Client: The target is a TT1751-like protein from Agaricales: MHNNAKQASTTPADLSTNPPSPTTTMSKSVTNFTGQLVTFTTSVPYAEVITRLETALHKETSSAKWFPAMRAAKSKEDVEKALHDIIGNDDFIYFLQLPMHWVNFFKPGTGSVIVYVIGNPVIAQTMMVEDIRVAFNIPPRILVVGKENGQGTEIHYHLPSAVYAIDDNPALKTAALILDEKLEAFIRKITAESSM

The starting design is an 87-residue minibinder: SQFEKENQDTLDHIARQLRVILKEVPDDPELVEMVEEILEQLSENLGDAVQGLRELADKTDDPILKMFVQMLLMQLMNVEMSEAAIN

Folding the sequences together gives this model.
């Protein structure tokens, strides 16, 4: 399926002054795009990756302060200040976690499975104003999978630029590429192996 | 087990967040009673705690509180499912 509308079909002089159709029906459209799944594999044990992850997200401070701060906020500047108070110059705040260990009931031996939902509301708003469909994929989710007996950890996430910027929108693409870099740096930090 | 520890850690986080909510709405006795009941049910009956969160989300007109309660509900539903799978 390919969109060739700019070569089509509509007259160039029609600036959409036509009145709305008097009858509308439900419609469906499908937009194809290519997603990318990023995977990091590390020998760092699962429990240690989780500890590093929660520390880097400021989980304890976020848990204590984010809800009251958001409830009190009256402006974008209030949100920015609250975020800085919690995470300083870091990029991501903790929002929630979803343990998915129930999957082992259906596929024994899968090991530890948890999803963390993380993000940065200031970064998120810059993308949502460009394309509201970004709301479908934010905040970013990271899947953390551990092997039994401390034998290592996998982290997976959908590459933001591949799933947020599905149309040609340069401002959205630029913002999503910056988020790609921040997320990769964050994951590299929590999966870093000892040199020796 | 690691599964049980992470489920319990998530329940502890939910409880902490509910106590933060209590500190934010001390002047609404009906909300306070609902939240305190949910806190009790977290250790007694996860299904009743889930239902309590649904009712709290439906009752409040505060959009920020509603959003946070819905986030807690999502987490608790996953813990409930994970607990059933383990037990």
């Amino acid at each position: 399926m390919h969109n060739n509308a700019k070569q089509a079909s509509t007259t160039p002089a029609d600036l959409s002054t036509n009145p709305p159709s008097p009858t509308t029906t439900m419609s469906k459209s499908v937009t194809n795009f290519t997603g990318q799944l990023v995977t990091f594999t590390t020998s760092v044990p699962y429990a240690e990756v989780i500890t590093r992850l929660e520390t880097a997200l400021h989980k304890e401070t976020s848990s204590a302060k984010w809800f009251p701060a958001m409830r009190a906020a009256k402006s974008k500047e209030d949100v920015e200040k609250a975020l800085h108070d919690i995470i300083g110059n870091d990029d991501f705040i903790y929002f929630l976690q979803l343990p998915m260990h129930w999957v082992n009931f259906f596929k024994p031996g899968t090991g530890s499975v948890i999803v963390y939902v993380i993000g940065n509301p200031v970064i998120a708003q810059t993308m949502m104003v460009e394309d509201i469909r970004v709301a479908f994929n934010i905040p970013p989710r990271i899947l953390v999978v551990g092997k039994e007996n401390g034998q290592g950890t996998e982290i997976h996430y959908h590459l933001p630029s591949a799933v947020y910027a599905i149309d040609d929108n340069p401002a959205l693409k630029t913002a999503a590429l910056i988020l790609d870099e921040k997320l990769e740096a964050f994951i590299r930090k929590i999966t870093a192996e000892s040199s020796m | 087990s690691q599964f049980e520890k992470e489920n319990q850690d998530t329940l502890d986080h939910i409880a902490r967040q509910l106590r933060v909510i209590l500190k934010e709405v001390p002047d609404d006795p009906e909300l306070v009673e609902m939240v305190e009941e949910i806190l009790e049910q977290l250790s007694e009956n996860l299904g009743d705690a889930v239902q309590g969160l649904r009712e709290l989300a439906d009752k409040t007109d505060d959009p920020i509180l509603k959003m946070f309660v819905q986030m807690l509900l999502m987490q608790l539903m996953n813990v409930e499912m994970s607990e059933a799978a383990i037990n």

How does it sit?

Consultant: Mainly on helices 1 and 4. Helix 1 runs from the target's Tyr46 and His101, past Tyr94 and Ser63, to Arg71. Helix 4 covers the target's Phe67 and follows the strand around Leu96 to Trp102. All structures and binding outcomes here are computed, not measured. Each variant is compared with the template, the best design so far.

Client: What do V20I and E24I do?

Consultant: The variant scores below the starting template. In helix 1, Val20 touches the target's Pro68, and Glu24 forms a salt bridge with its Arg71. Isoleucine cannot pair with that charge, a possible cause, but the variant cannot be placed reliably, so its contacts are unknown.

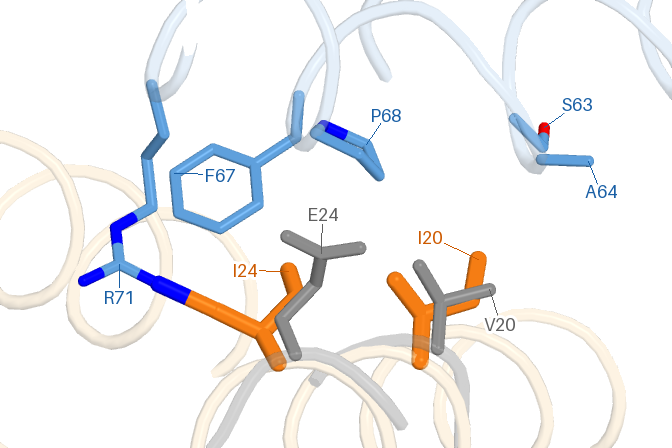
V20I and E24I near target Phe67, Pro68 and Arg71, with old side chains gray, new ones orange and target residues blue. The close-ups each come from a single predicted structure, whose polar contacts are dashed; the text follows the consensus of the predictions, so the two can differ.

Client: And H13D with N78S?

Consultant: This pair is predicted to bind better and becomes the template. Asp13 in helix 1 keeps histidine's hydrogen bonds to target Ser63 and Tyr94 and adds contact with Lys59, whose charge should suit it. Ser78 in helix 4 trades contact with target Met100 for a hydrogen bond to the Pro99 backbone. Either swap could be responsible.

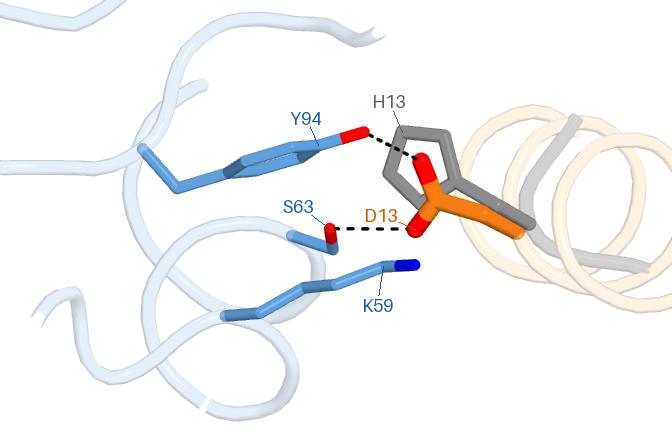
H13D beside target Lys59, Ser63 and Tyr94.

Client: What about M74I and S78K?

Consultant: They score below the template. Position 74 in helix 4 only grazes target Leu98 either way. Lys78 reaches target Met100 but loses serine's bond to the Pro99 backbone, which may matter more.

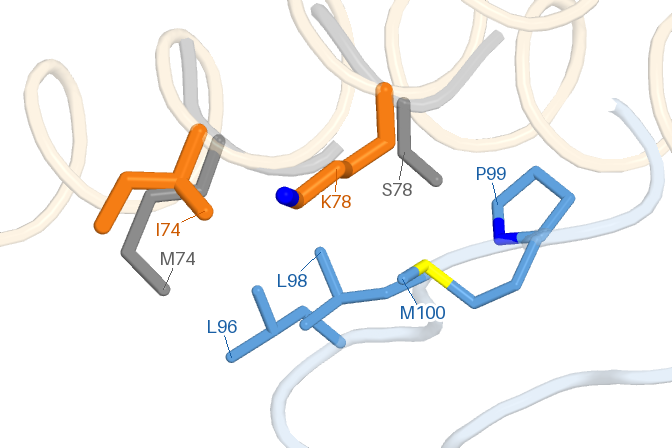
M74I and S78K near target Leu98, Pro99 and Met100.

Client: How does E6D fare?

Consultant: It scores above the template and is kept. In helix 1, Asp6 retains the hydrogen bonds to target Tyr46 and His101 and now also rests against His101. The shorter acid seems to fit more snugly.

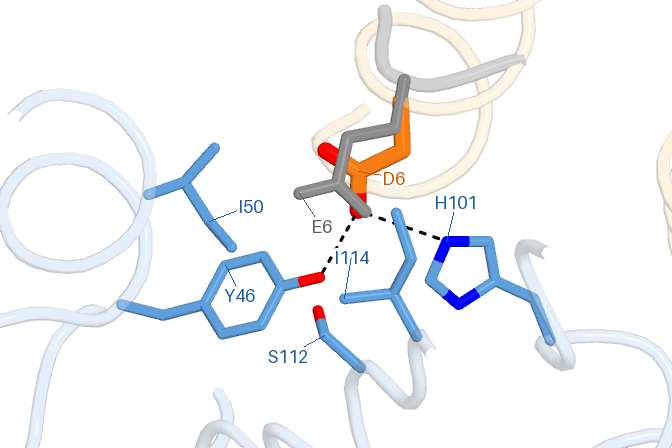
E6D beside target Tyr46 and His101.

Client: And D6L at the same spot?

Consultant: That is predicted to bind worse, so Asp6 stays. Leucine touches target Pro99, His101 and Ile114 but cannot hydrogen-bond to Tyr46 or His101. Nonpolar contact apparently does not replace those bonds.

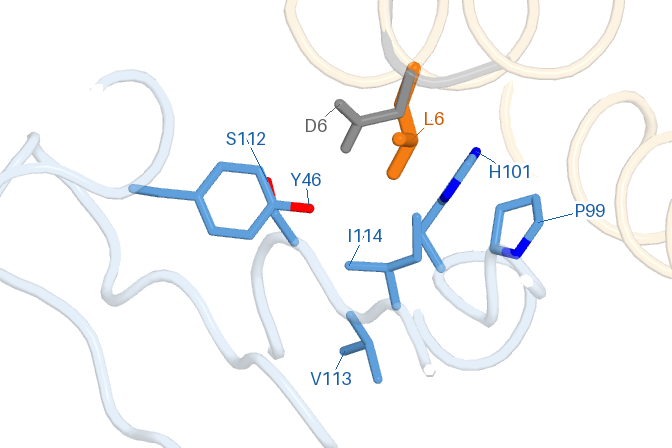
D6L among target Tyr46, Pro99, His101 and Ile114.

Client: What does A85V do?

Consultant: It scores about level with the template and is not adopted. Ala85, late in helix 4, lies against target Trp102 and Phe105. Valine also reaches His101, without evident benefit.

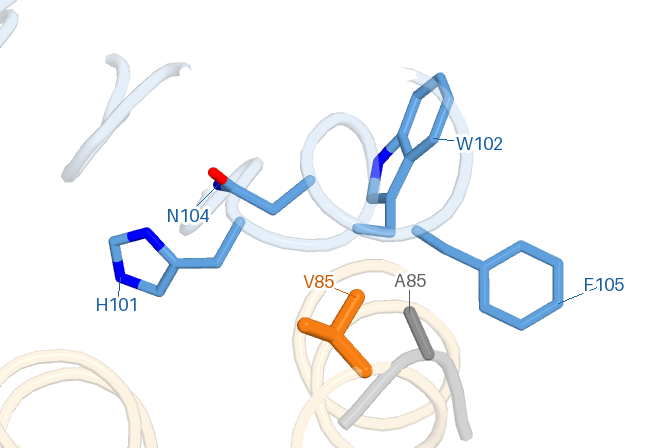
A85V near target His101, Trp102 and Phe105.

Client: Q75I together with A85W?

Consultant: The variant scores far below the template. Gln75 in helix 4 hydrogen-bonds to target Tyr94 and the Gln97 backbone, whereas isoleucine keeps only the Leu96 contact. Trp85 extends to target Phe106, while the binder's Ser82 loses its bonds to the target backbone. Lost polar pairing, added bulk or both could be at fault.

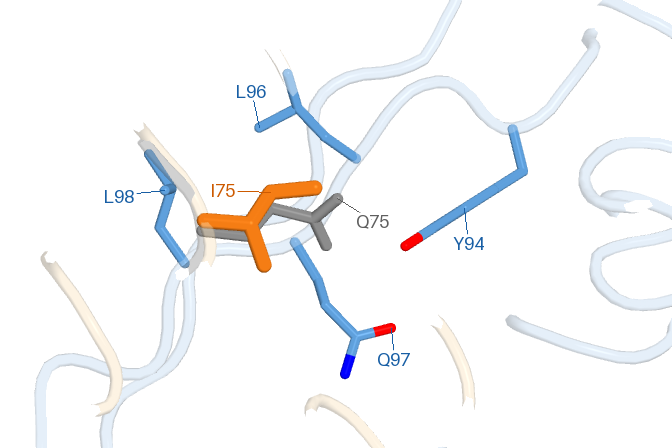
Q75I beside target Tyr94, Leu96 and Gln97.

Client: And D13L with Q75T?

Consultant: These are predicted to bind far worse. Leu13 still touches target Lys59 and Tyr94 but gives up the hydrogen bonds to Ser63 and Tyr94. Thr75 holds the target's Gln97 backbone yet also releases Tyr94. Bonding around that tyrosine looks important, though neither swap is isolated.

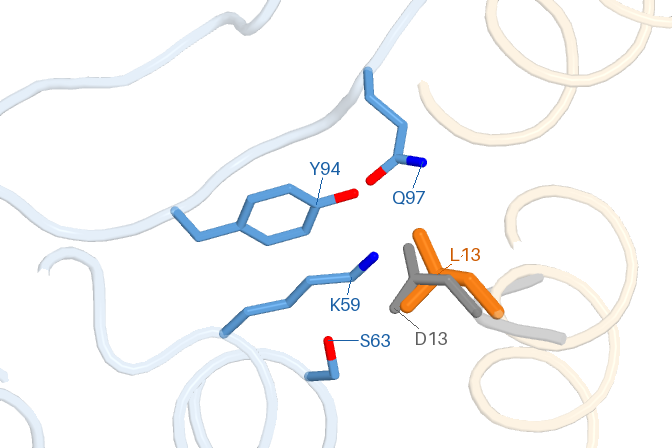
D13L beside target Lys59, Ser63 and Tyr94.

Client: What happens with R16F and Q17R?

Consultant: The variant scores above the template and replaces it. In helix 1, Arg16 only skims the target, whereas phenylalanine lies against its Ser63 and Ala64. Arg17 keeps glutamine's contact with target Ser63 and adds a hydrogen bond to the Phe95 backbone. The flat ring and the longer donor may both contribute.

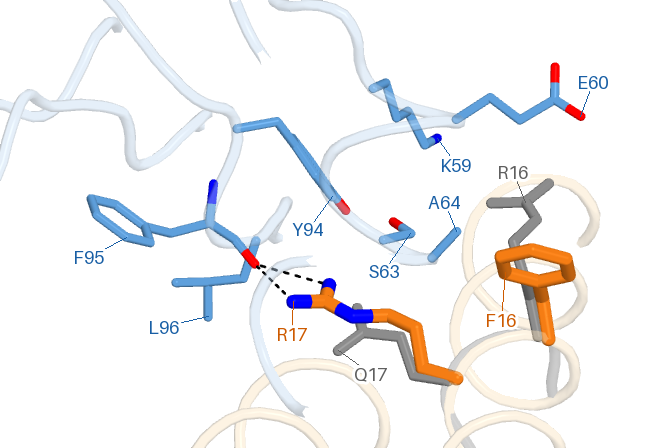
R16F and Q17R near target Ser63, Ala64 and Phe95.

Client: How about R17H and F68M?

Consultant: Together they score far below the template. His17 loses the bond to the target's Phe95 backbone, probably for lack of reach. Met68 in helix 4 still meets target Phe67, but without an aromatic ring, and the binder's Ile21 loses contact with that residue.

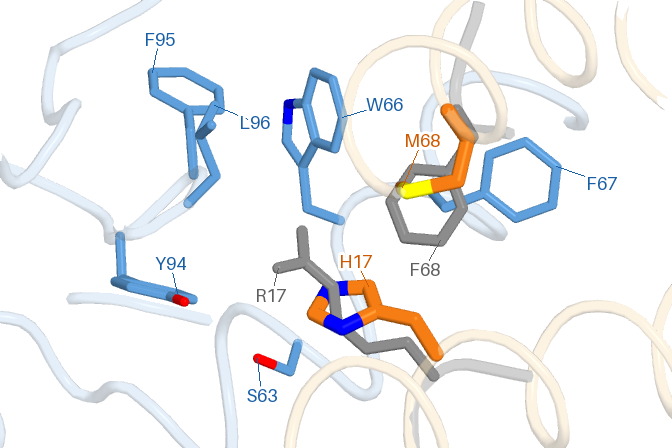
R17H and F68M near target Ser63, Phe67 and Phe95.

Client: And V69A?

Consultant: Predicted binding is essentially unchanged, and the template stays. Neither side chain at this helix 4 position makes lasting contact with the target, which fits the result.

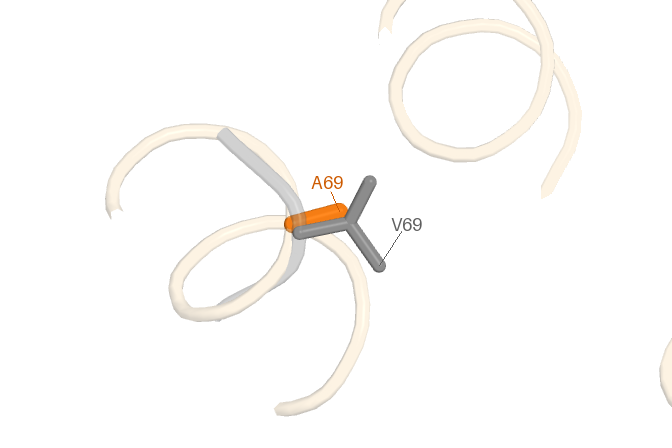
V69A, with no target residue close enough to draw.

Client: What of R17N with F68I?

Consultant: This variant is predicted to bind far worse. Asn17 hardly reaches target Ser63 and lacks the Phe95 backbone bond, while Ile68 still touches target Phe67. As with R17H and F68M, a long donor and an aromatic ring disappear together, so their effects cannot be separated.

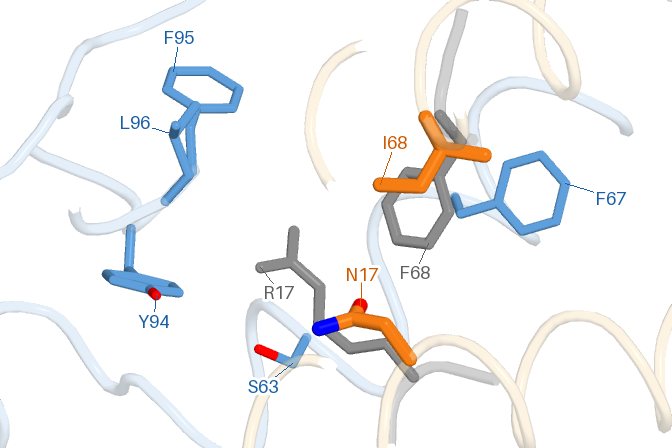
R17N and F68I near target Ser63, Phe67 and Phe95.

Client: How do F3L and T10Y fare?

Consultant: They score below the template. In helix 1, Phe3 spans target His101, Asn104, Gly111 and Ser112, while leucine meets only His101. Tyr10 hydrogen-bonds to target His101 instead of Gln97, and the binder's Gln2 and Asp6 lose their hold on target Tyr46. The large tyrosine may crowd this end of the helix.

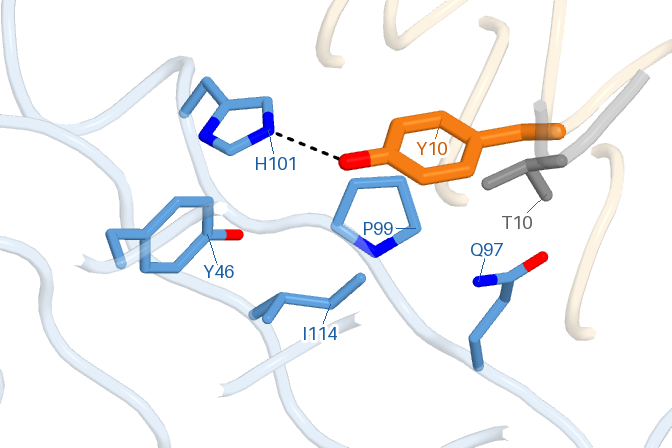
T10Y among target Tyr46, Gln97, Pro99 and His101.

Client: And T10A?

Consultant: It is predicted to bind better and is carried forward. Alanine gives up threonine's hydrogen bond to target Gln97 but still touches Gln97 and Pro99, and the binder's Gln75 now settles against Gln97 too. A small side chain may allow a closer fit.

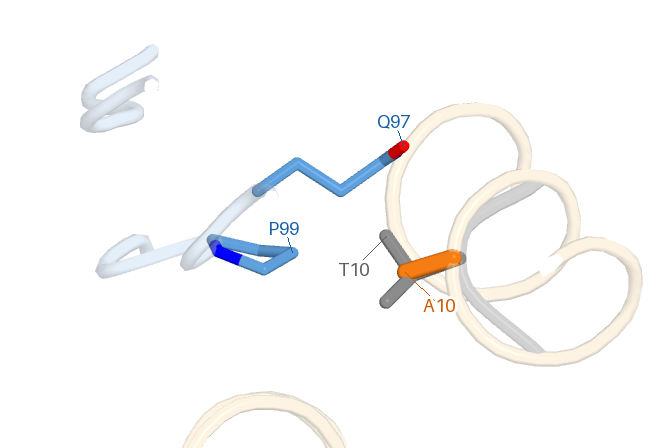
T10A beside target Gln97 and Pro99.

Client: What about F3I with I64V?

Consultant: The pair scores about the same as the template, which stands. Ile3 keeps only target His101 among phenylalanine's partners, while Val64 in helix 4 retains isoleucine's. The wider reach of the binder's Phe3 may therefore be dispensable.

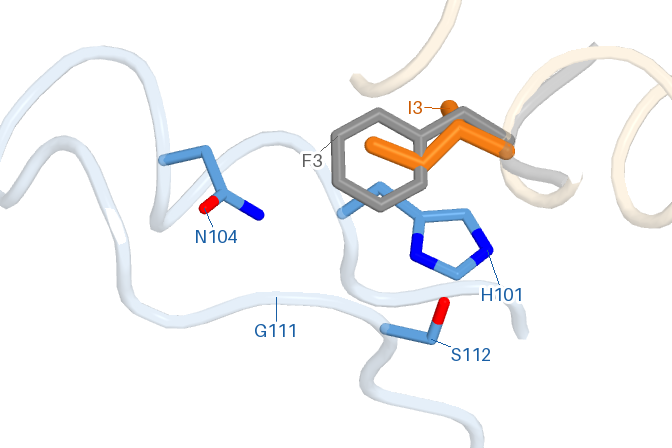
F3I near target His101, Asn104, Gly111 and Ser112.

Client: And A85V on the current template?

Consultant: Again it scores level and is left out. Ala85 here touches only target Trp102. Valine adds His101 and Phe105, but extra contact at this edge seems to bring little.

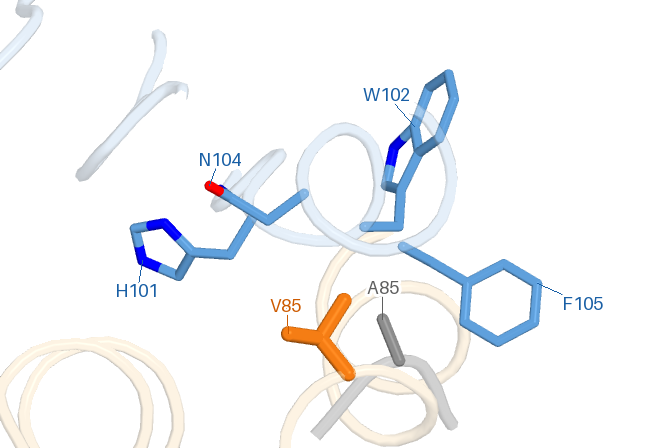
A85V beside target His101, Trp102 and Phe105.

Client: What does I64V do alone?

Consultant: It is predicted to bind about as well, so Ile64 stays. Both side chains meet target Phe67, Met70 and Arg71, suggesting that isoleucine's extra carbon is not needed.

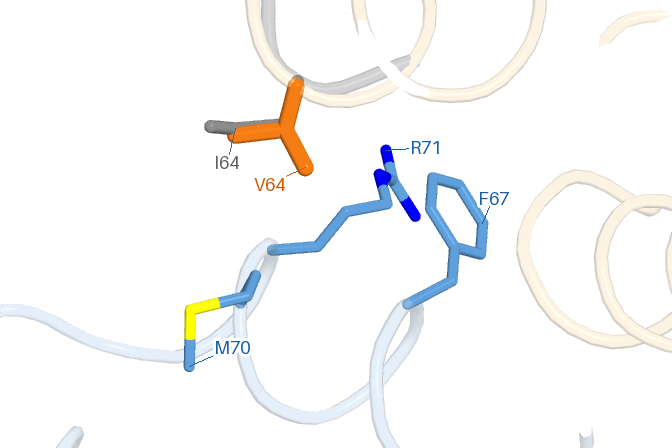
I64V beside target Phe67, Met70 and Arg71.

Client: Which design is best overall?

Consultant: The one carrying E6D, T10A, H13D, R16F, Q17R and N78S. It is predicted to bind far better than the start, with a confidently modelled interface: SQFEKDNQDALDDIAFRLRVILKEVPDDPELVEMVEEILEQLSENLGDAVQGLRELADKTDDPILKMFVQMLLMQLMSVEMSEAAIN

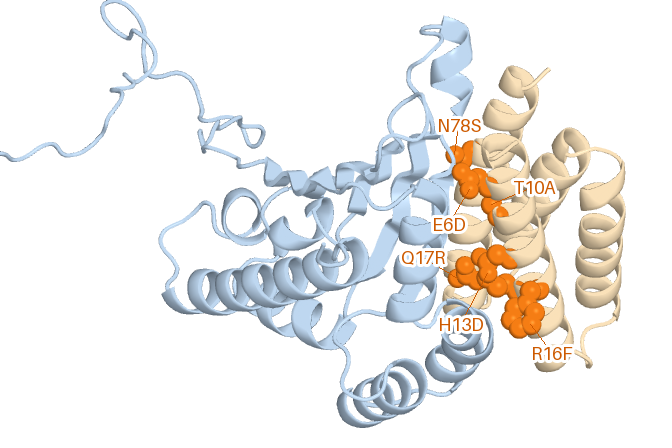
The final complex, with the target pale blue, the binder pale orange and side chains that differ from the start as orange spheres.

Client: So what does this target want from a binder?

Consultant: The predictions favor well-placed hydrogen bonds alongside nonpolar cover. On helix 1, that means a short acid at 6 for target Tyr46 and His101, and a small residue at 10, both supported by single swaps. Paired swaps point to aspartate at 13 for target Ser63 and Tyr94, a ring at 16, a long donor at 17 for the target's Phe95 backbone and, less certainly, an acid at 24 for its Arg71.

On helix 4, paired swaps favor an aromatic at 68 against target Phe67, glutamine at 75 for target Tyr94 and Gln97, and serine at 78 for the target's Pro99 backbone. Binder positions 3, 64, 69 and 85 appear to tolerate modest nonpolar swaps. The predictions argue against nonpolar replacements at 6, 13 or 75, bulky residues at 10 or 78, and removing the binder's Arg17 and Phe68 together.